The binding site on heat shock protein HspQ poses a problem of mixed chemistry. Acidic side chains, which are costly to strip of water, share the surface with histidines, glutamines and scattered hydrophobic groups. A binder has to accommodate all of them while keeping its own fold, and the candidate here is a minibinder of 85 residues in three helices.

Target sequence: MIASKFGIGQQVRHSLHGYLGVVIDIDPEYSLAPPEPDEVANNKTLRSSPWYHVVIEDDDGQPVHTYLAEAQLTYEDVDAHPEQPSLDELAASIRHQLQAPHLRN

Starting binder: SVEELREELERMVRAYIEDPDVTLEEIMEGIRRIERMIKEAKEEVRASNLSEEEKERQLQELRQMKPKMKNRLFLLYLKVEERNQ

Here is the predicted structure of the unmutated complex.
Amino acid sequence: MIASKFGIGQQVRHSLHGYLGVVIDIDPEYSLAPPEPDEVANNKTLRSSPWYHVVIEDDDGQPVHTYLAEAQLTYEDVDAHPEQPSLDELAASIRHQLQAPHLRN
Amino acid sequence: SVEELREELERMVRAYIEDPDVTLEEIMEGIRRIERMIKEAKEEVRASNLSEEEKERQLQELRQMKPKMKNRLFLLYLKVEERNQ
């Protein structure tokens, strides 16, 4: 099992641009259907590291699904983001479901 | 059109990838250029005579396109950064 640095429901930042995201799923290696982008296909280390399904907000405030390598993410230390409350709510909802899924019903 | 933009962005991204001397600064500028090109395309869609349903469909395609194209240059950034070590 490849250990992942980030967990489902965790808030993260993109390491280069700093935009906030929420991890919603994790693949232990690059898992999207072919054809892969050349940048991924030609980098075996990158392909075999964990990849993350991350929800971000576009500049319109709309949610967008992204797929990011572990090296592209950093920890987010702040729990509350007044300008992006929907991502805070999403992260809290996912974490709540993971702790006690039966309580939702 | 959204398809014509996608093809133009693909050509641009490939040019960065194929440049053996590309720098980290140039890659970051390419990422900012992608942002600008997609922002302009969104503005054109909003200003068009398309139905509201078609506008939202095209805006959604552009929202998905931006991080996908930027990510290709972010992956190039990681490759070039590793090479410089």

Every structure and binding outcome below is a computational estimate, and none has been measured. Each trial applies substitutions to the current lead, the best design so far, and is compared with it.

## Trial 1: I31→Q

The starting design has no reliably predicted position on HspQ, so its I31, in helix 2, has no assignable contacts. With I31→Q, it is predicted to bind worse. The variant's placement is also uncertain, leaving no contacts to explain the result, and isoleucine stays.

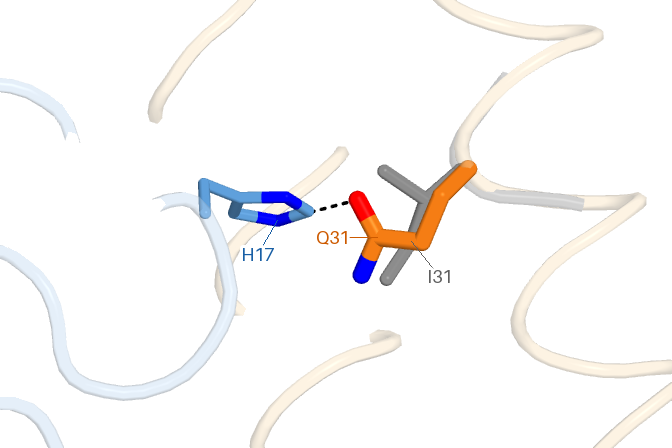
The binder's I31→Q near target H17, with the old side chain in gray, the new one in orange and the target in blue. In every panel, a dashed line is a polar contact in that particular model; the text goes by what most predictions agree on, which may be fewer bonds.

## Trial 2: R63→H + L75→N

Two helix 3 residues change, neither with defined partners: R63 gives up its dependable positive charge, and L75 becomes polar. Predicted binding is weaker. There is still no trustworthy model of the complex, and the effects cannot be separated. Neither substitution is kept.

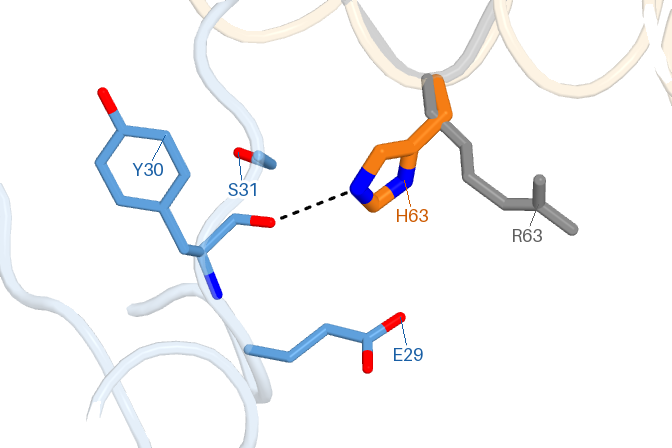
R63→H with target E29, Y30 and S31, the old binder overlaid on the new pose.

## Trial 3: E35→H + L78→H

Histidines replace the binder's E35 in helix 2 and L78 in helix 3, whose contacts are likewise unknown. The pair is computed to be unfavorable. With the docking unresolved, the reason is unclear, and the starting design remains the current lead.

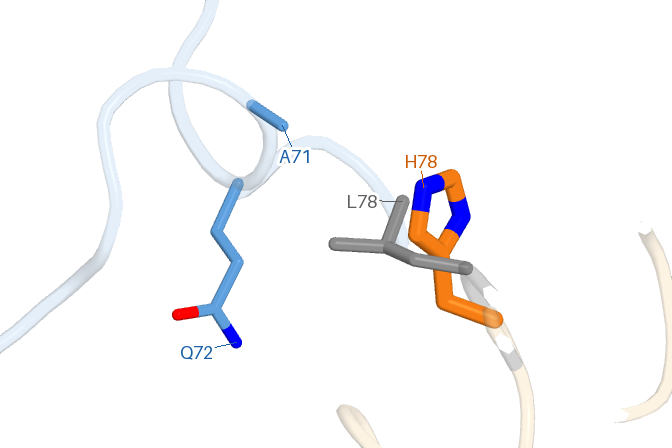
L78→H beside target A71 and Q72.

## Trial 4: P67→A

The binder's P67 lies within helix 3 and has no established target contact. With alanine in its place, the design is predicted to bind far better and becomes the current lead.

The binder now takes up a well-defined position, although A67 only grazes target V64 and T66. So little contact suggests that the benefit comes through the backbone. Proline lacks the amide hydrogen needed for a helical hydrogen bond and tends to bend a helix, whereas alanine fits one readily. A more regular helix 3 could present its other side chains to HspQ together.

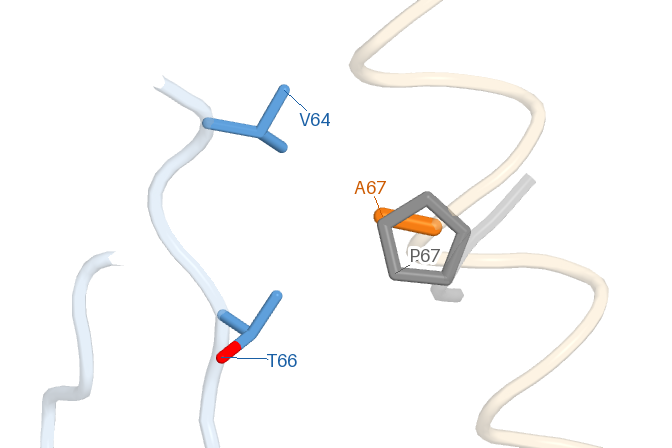
P67→A next to target V64 and T66.

## Trial 5: I17→Y + R63→N

In the current lead, I17 of helix 1 rests against target E39. The binder's R63 lies along target D58, D60, Q62 and V64, forming a salt bridge with D60. Replacing both makes predicted binding much weaker, and the pair is dropped.

Y17 contacts target D38 and E39, while N63 retains only D58 and V64. Elsewhere, binder K42 loses its salt bridge to target D59, and binder Q60 loses its hydrogen bond to the backbone of target P63. A short, neutral asparagine is plausibly a poor match for this acidic patch, though the tyrosine may contribute too.

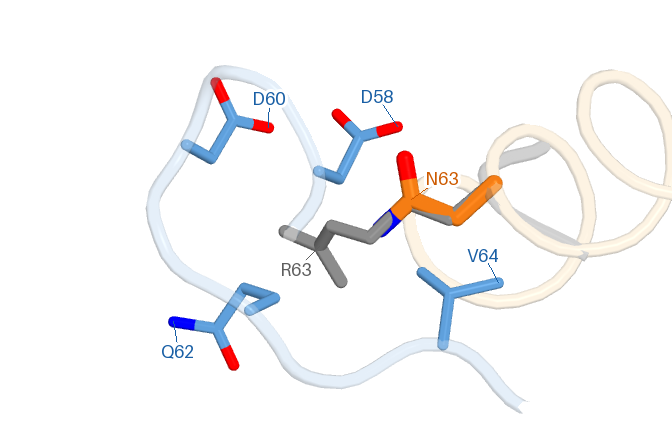
R63→N among target D58, D60, Q62 and V64.

## Trial 6: D21→N

D21 sits in a binder loop and makes no persistent contact with HspQ. Changing it to asparagine leaves predicted binding about the same. N21 finds no partner either, which probably explains why the charge matters so little. The current lead keeps D21.

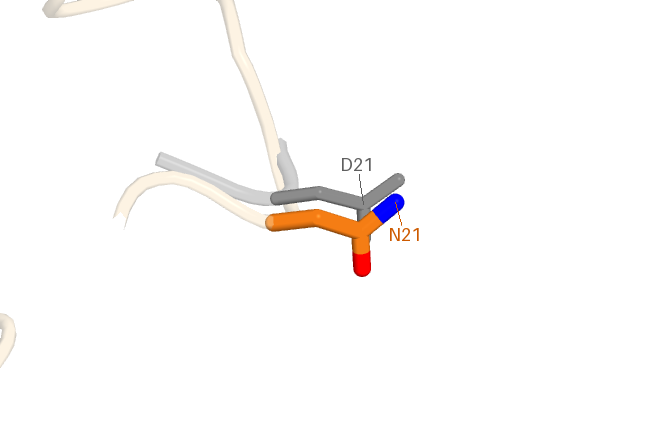
D21→N, with no target residue near enough to show.

## Trial 7: K42→R + F74→M

From helix 2, binder K42 forms salt bridges with target D58, D59 and D60. From helix 3, F74 leans on target H14, L16 and H17. The double substitution is computed to be strongly unfavorable and is discarded.

M74 keeps the same neighbors, while R42 pairs with D58 and D59 but misses D60. Arginine's broad, flat tip may fit the aspartate cluster less well than lysine's compact one, despite their equal charge. An effect of methionine cannot be excluded.

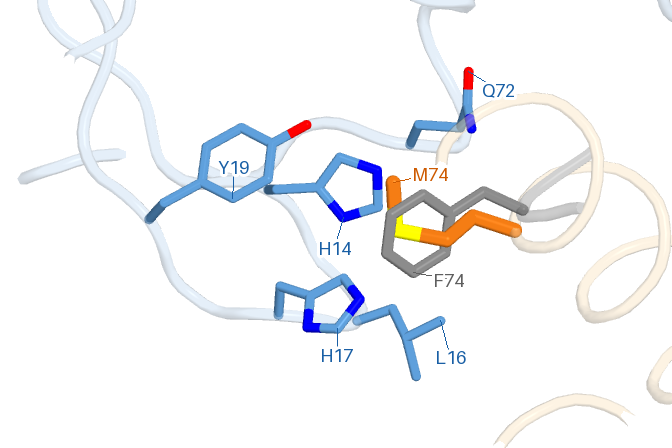
F74→M with target H14, L16, H17, Y19 and Q72.

## Trial 8: R63→E + F74→L

This trial reverses the charge of binder R63, the partner of target D60, and puts leucine where F74 meets target H14, L16 and H17. The variant is predicted to bind far worse and is set aside. It no longer docks in a reliable way. Repulsion between E63 and target D58 and D60 is a likely cause, although that substitution is not tested alone.

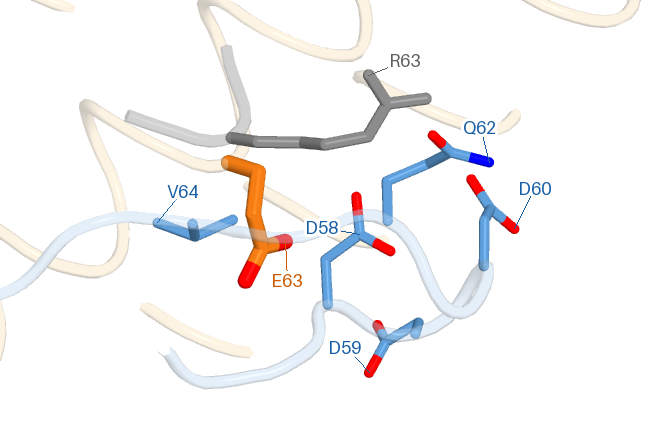
R63→E with target D58, D59, D60, Q62 and V64.

## Trial 9: L76→N

Binder L76, in helix 3, sits against target E39. The swap to asparagine is computed to be roughly neutral. N76 only brushes E39, suggesting that the leucine's contact is worth little. The current lead is unchanged.

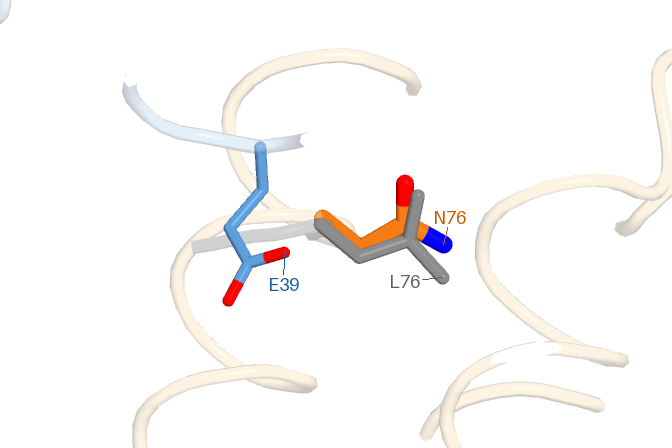
L76→N near target E39.

## Trial 10: F74→V + Y77→R

These aromatic residues lie about a turn apart on helix 3. Both touch target L16, and F74 also meets H14 and H17. With valine and arginine replacing them, predicted binding is far weaker, so both rings stay.

The variant has no dependable placement on HspQ. Removing both rings may leave target L16 poorly covered, and valine's branching near the backbone is awkward in a helix, but either substitution could be responsible.

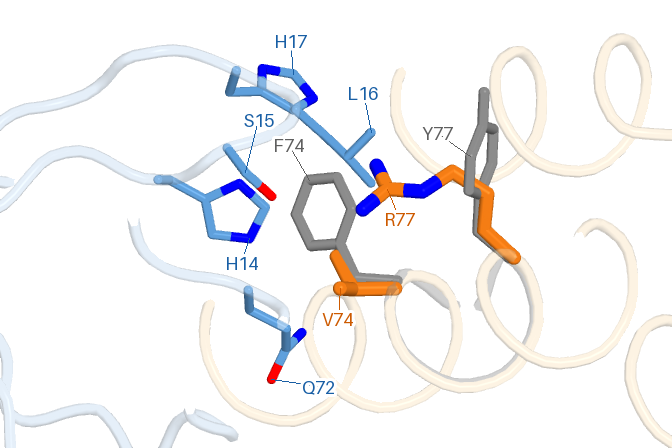
F74→V + Y77→R overlaid on the earlier design's pose, with target H14, S15, L16, H17 and Q72.

## Trial 11: N49→S + K68→R

Neither the binder's loop residue N49 nor K68 in helix 3 consistently touches the target. The variant is predicted to bind about as well as the current lead and is not adopted. S49 and R68 also stay out of the interface, so these mild changes presumably have little to disturb.

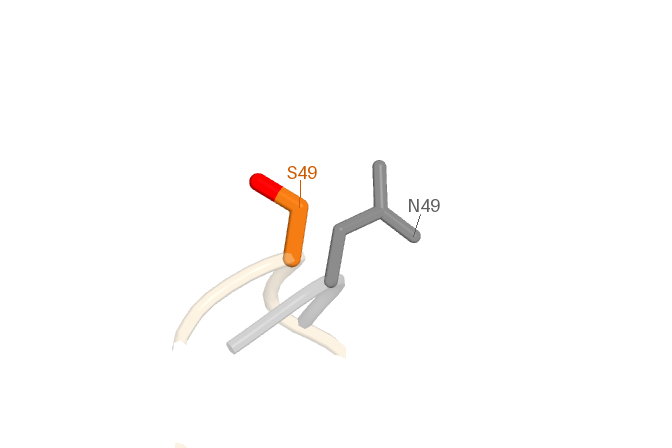
N49→S, with no target residue within drawing distance.

## Trial 12: L76→H + K79→Y

Binder L76 contacts target E39, which K79, a turn further along helix 3, only just reaches. Introducing histidine and tyrosine makes little difference to predicted binding, and the current lead stands. Neither new ring holds a target contact, another sign that these positions are peripheral.

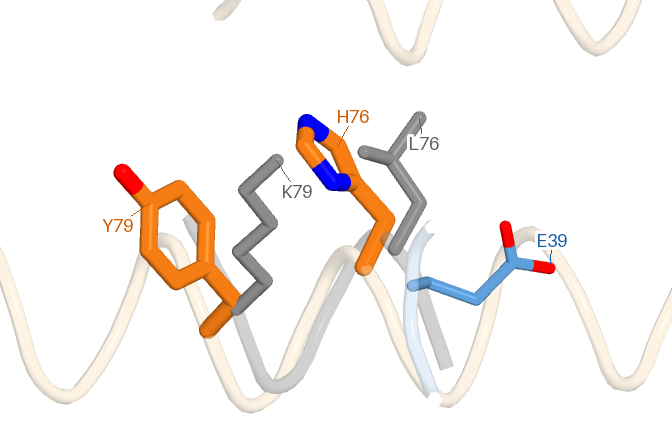
L76→H + K79→Y near target E39.

## Trial 13: R63→Y

Here binder R63 changes alone, exchanging for tyrosine the side chain that bridges to target D60 and lies against D58, Q62 and V64. The substitution is computed to be highly unfavorable and is rejected.

The binder's position becomes uncertain, and this time the loss traces to one residue. Tyrosine offers plenty of surface but no positive charge. Arginine's combination of reach and charge seems to be what suits this patch, a reading consistent with the histidine, asparagine and glutamate variants.

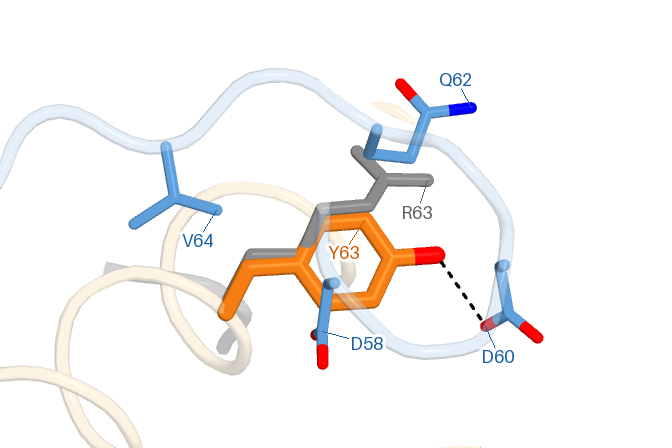
R63→Y with target D58, D60, Q62 and V64.

## Trial 14: L76→K

Lysine replaces binder L76, putting a positive charge at a position that touches target E39. Predicted binding is essentially unchanged, and leucine stays. K76 forms no lasting contact, perhaps because its flexible side chain is as well off in water. A nearby opposite charge does not guarantee a salt bridge.

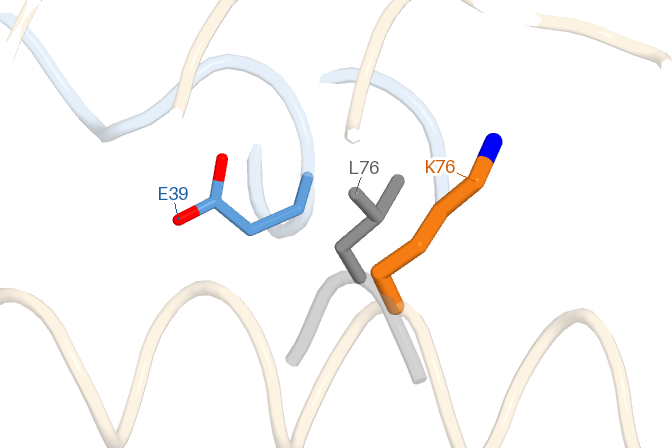
L76→K and target E39.

## Trial 15: R14→Q

R14, in the binder's first helix, has no regular target partner in the current lead. Glutamine there is computed to be about neutral and is not carried forward. Q14 does gain a hydrogen bond to target D38, but an exposed bond of this kind may do little more than replace bonds to water.

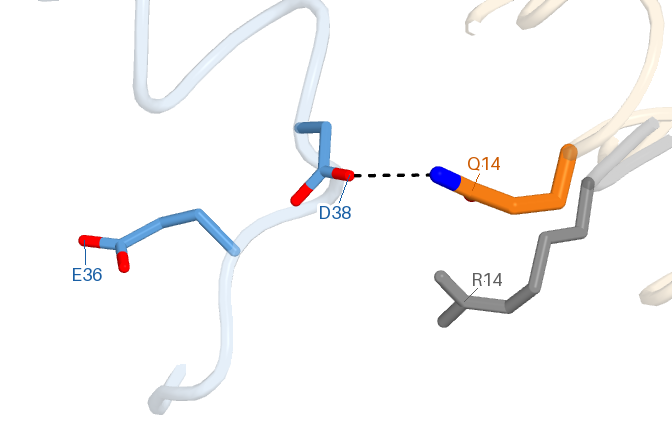
R14→Q beside target E36 and D38.

## Trial 16: L75→P + E82→R

Binder L75 nestles against target E39 and W51, while E82, near the end of helix 3, lightly touches target N43. With both replaced, the design is predicted to bind much worse and is dropped.

No clear binding arrangement survives. Proline is the likelier culprit, since it removes leucine's contact surface and can distort the helix, but the charge reversal at position 82 may share the blame.

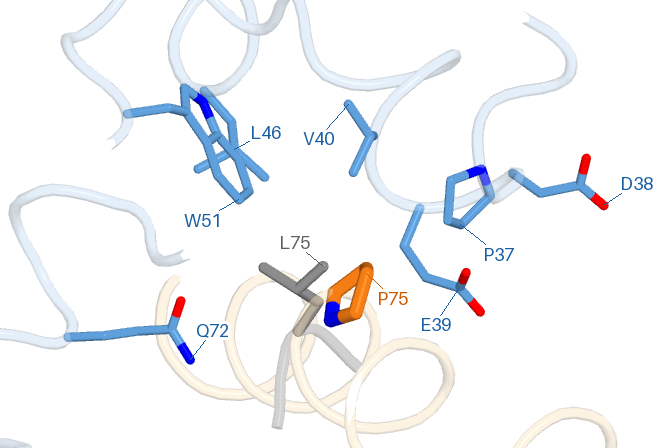
L75→P with target P37, D38, E39, V40, L46, W51 and Q72.

## Trial 17: F74→W + L78→K

A larger ring replaces binder F74 against target H14, L16 and H17, and lysine replaces L78, which rests on target Q72. Predicted binding is much weaker, and neither change is retained.

W74 touches the same residues as phenylalanine, while K78 leaves Q72 and merely skims target A71. The cost could come from lost leucine packing, an awkward fit of tryptophan, or both.

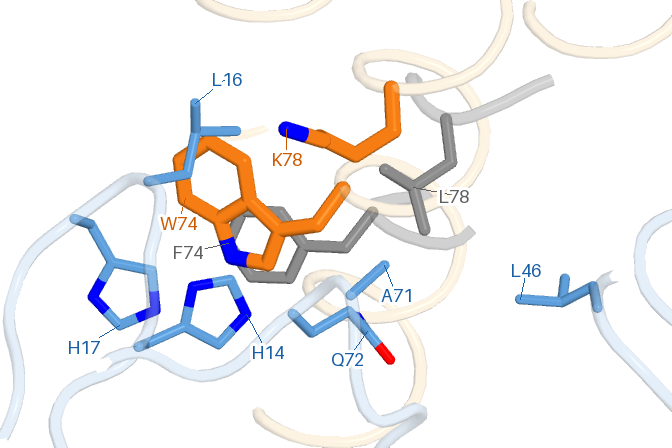
F74→W + L78→K with target H14, L16, H17, L46, A71 and Q72.

## Trial 18: I31→V + F74→D

Binder I31, which has no sustained target contact, shrinks to valine. F74 trades its ring against target H14, L16 and H17 for a small acidic group. The pair is computed to be favorable, and this variant becomes the current lead.

D74 sits against target H17 and hydrogen-bonds to it. V31 makes glancing contact with H17, and binder M28, in helix 2, now settles on target L16. Histidine can donate a hydrogen bond to a carboxylate, so the arrangement may give H17 a polar partner while keeping L16 covered. This trial cannot divide the credit between the substitutions.

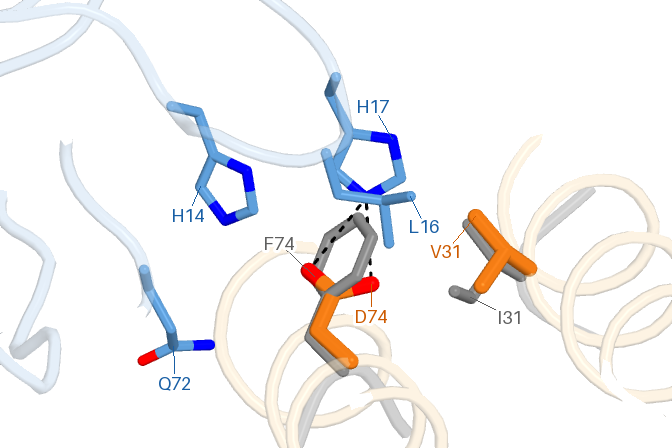
I31→V + F74→D with target H14, L16, H17 and Q72.

## Trial 19: D74→L

Binder D74, hydrogen-bonded to target H17, changes alone to leucine, which is similarly branched but nonpolar. The variant is predicted to bind worse, so aspartate stays.

L74 contacts target H14 and L16 instead of H17. Binder R72 gains packing against target E39, but I17 loses its contact with E39 and M28 loses its contact with L16. In this background aspartate is preferred to leucine, probably for its hydrogen bond and the neighboring packing it allows.

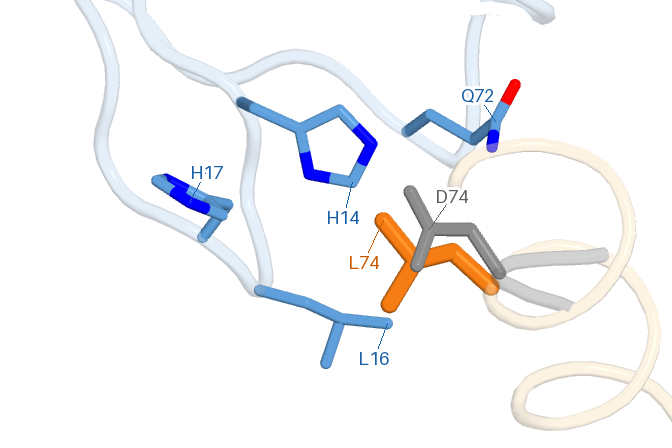
D74→L with target H14, L16, H17 and Q72.

## The resulting design

The best design is that of trial 18, carrying I31→V + P67→A + F74→D. It is predicted to bind far better than the starting design, with a confidently modelled interface.

Final binder: SVEELREELERMVRAYIEDPDVTLEEIMEGVRRIERMIKEAKEEVRASNLSEEEKERQLQELRQMKAKMKNRLDLLYLKVEERNQ

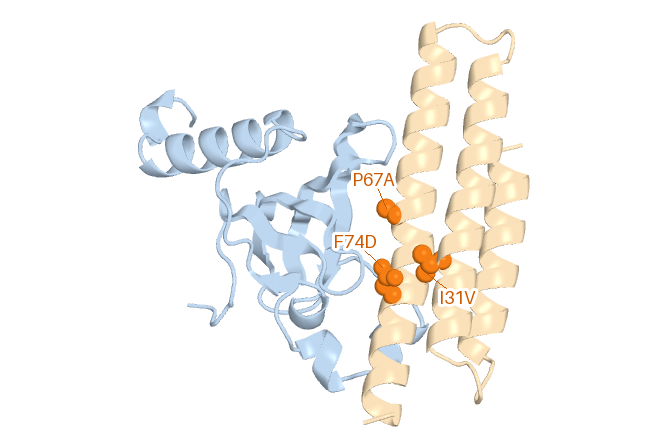
The final complex, with HspQ in pale blue, the binder in pale orange and the side chains from I31→V + P67→A + F74→D as orange spheres.

## What HspQ wants from a binder

The predictions favor long, positively charged side chains facing target D58, D59 and D60. The final binder supplies K42, R46, R63 and K66. The evidence is clearest for arginine at 63, while the preference for lysine at 42 rests on a paired substitution.

Around target L16 and H17, they favor a mixture: aspartate over leucine at binder position 74 to hydrogen-bond with the histidine, and the larger side chains of M28 and Y77 to cover the target's leucine. Nonpolar packing from binder L75 on target W51 and from L78 on target Q72 also looks worth keeping, though positions 75, 77 and 78 are never changed alone.

Helix 3 carries much of the modelled interface, including hydrogen bonds from binder Q60 and N71 to the target backbone at P63 and Y67, respectively. Alanine is strongly favored over proline at binder position 67, apparently for the shape of that helix. The changes tried at binder positions 14, 21, 49, 68, 76 and 79 offer little. The predictions chiefly argue against proline within helix 3 and against a neutral or acidic residue in place of R63.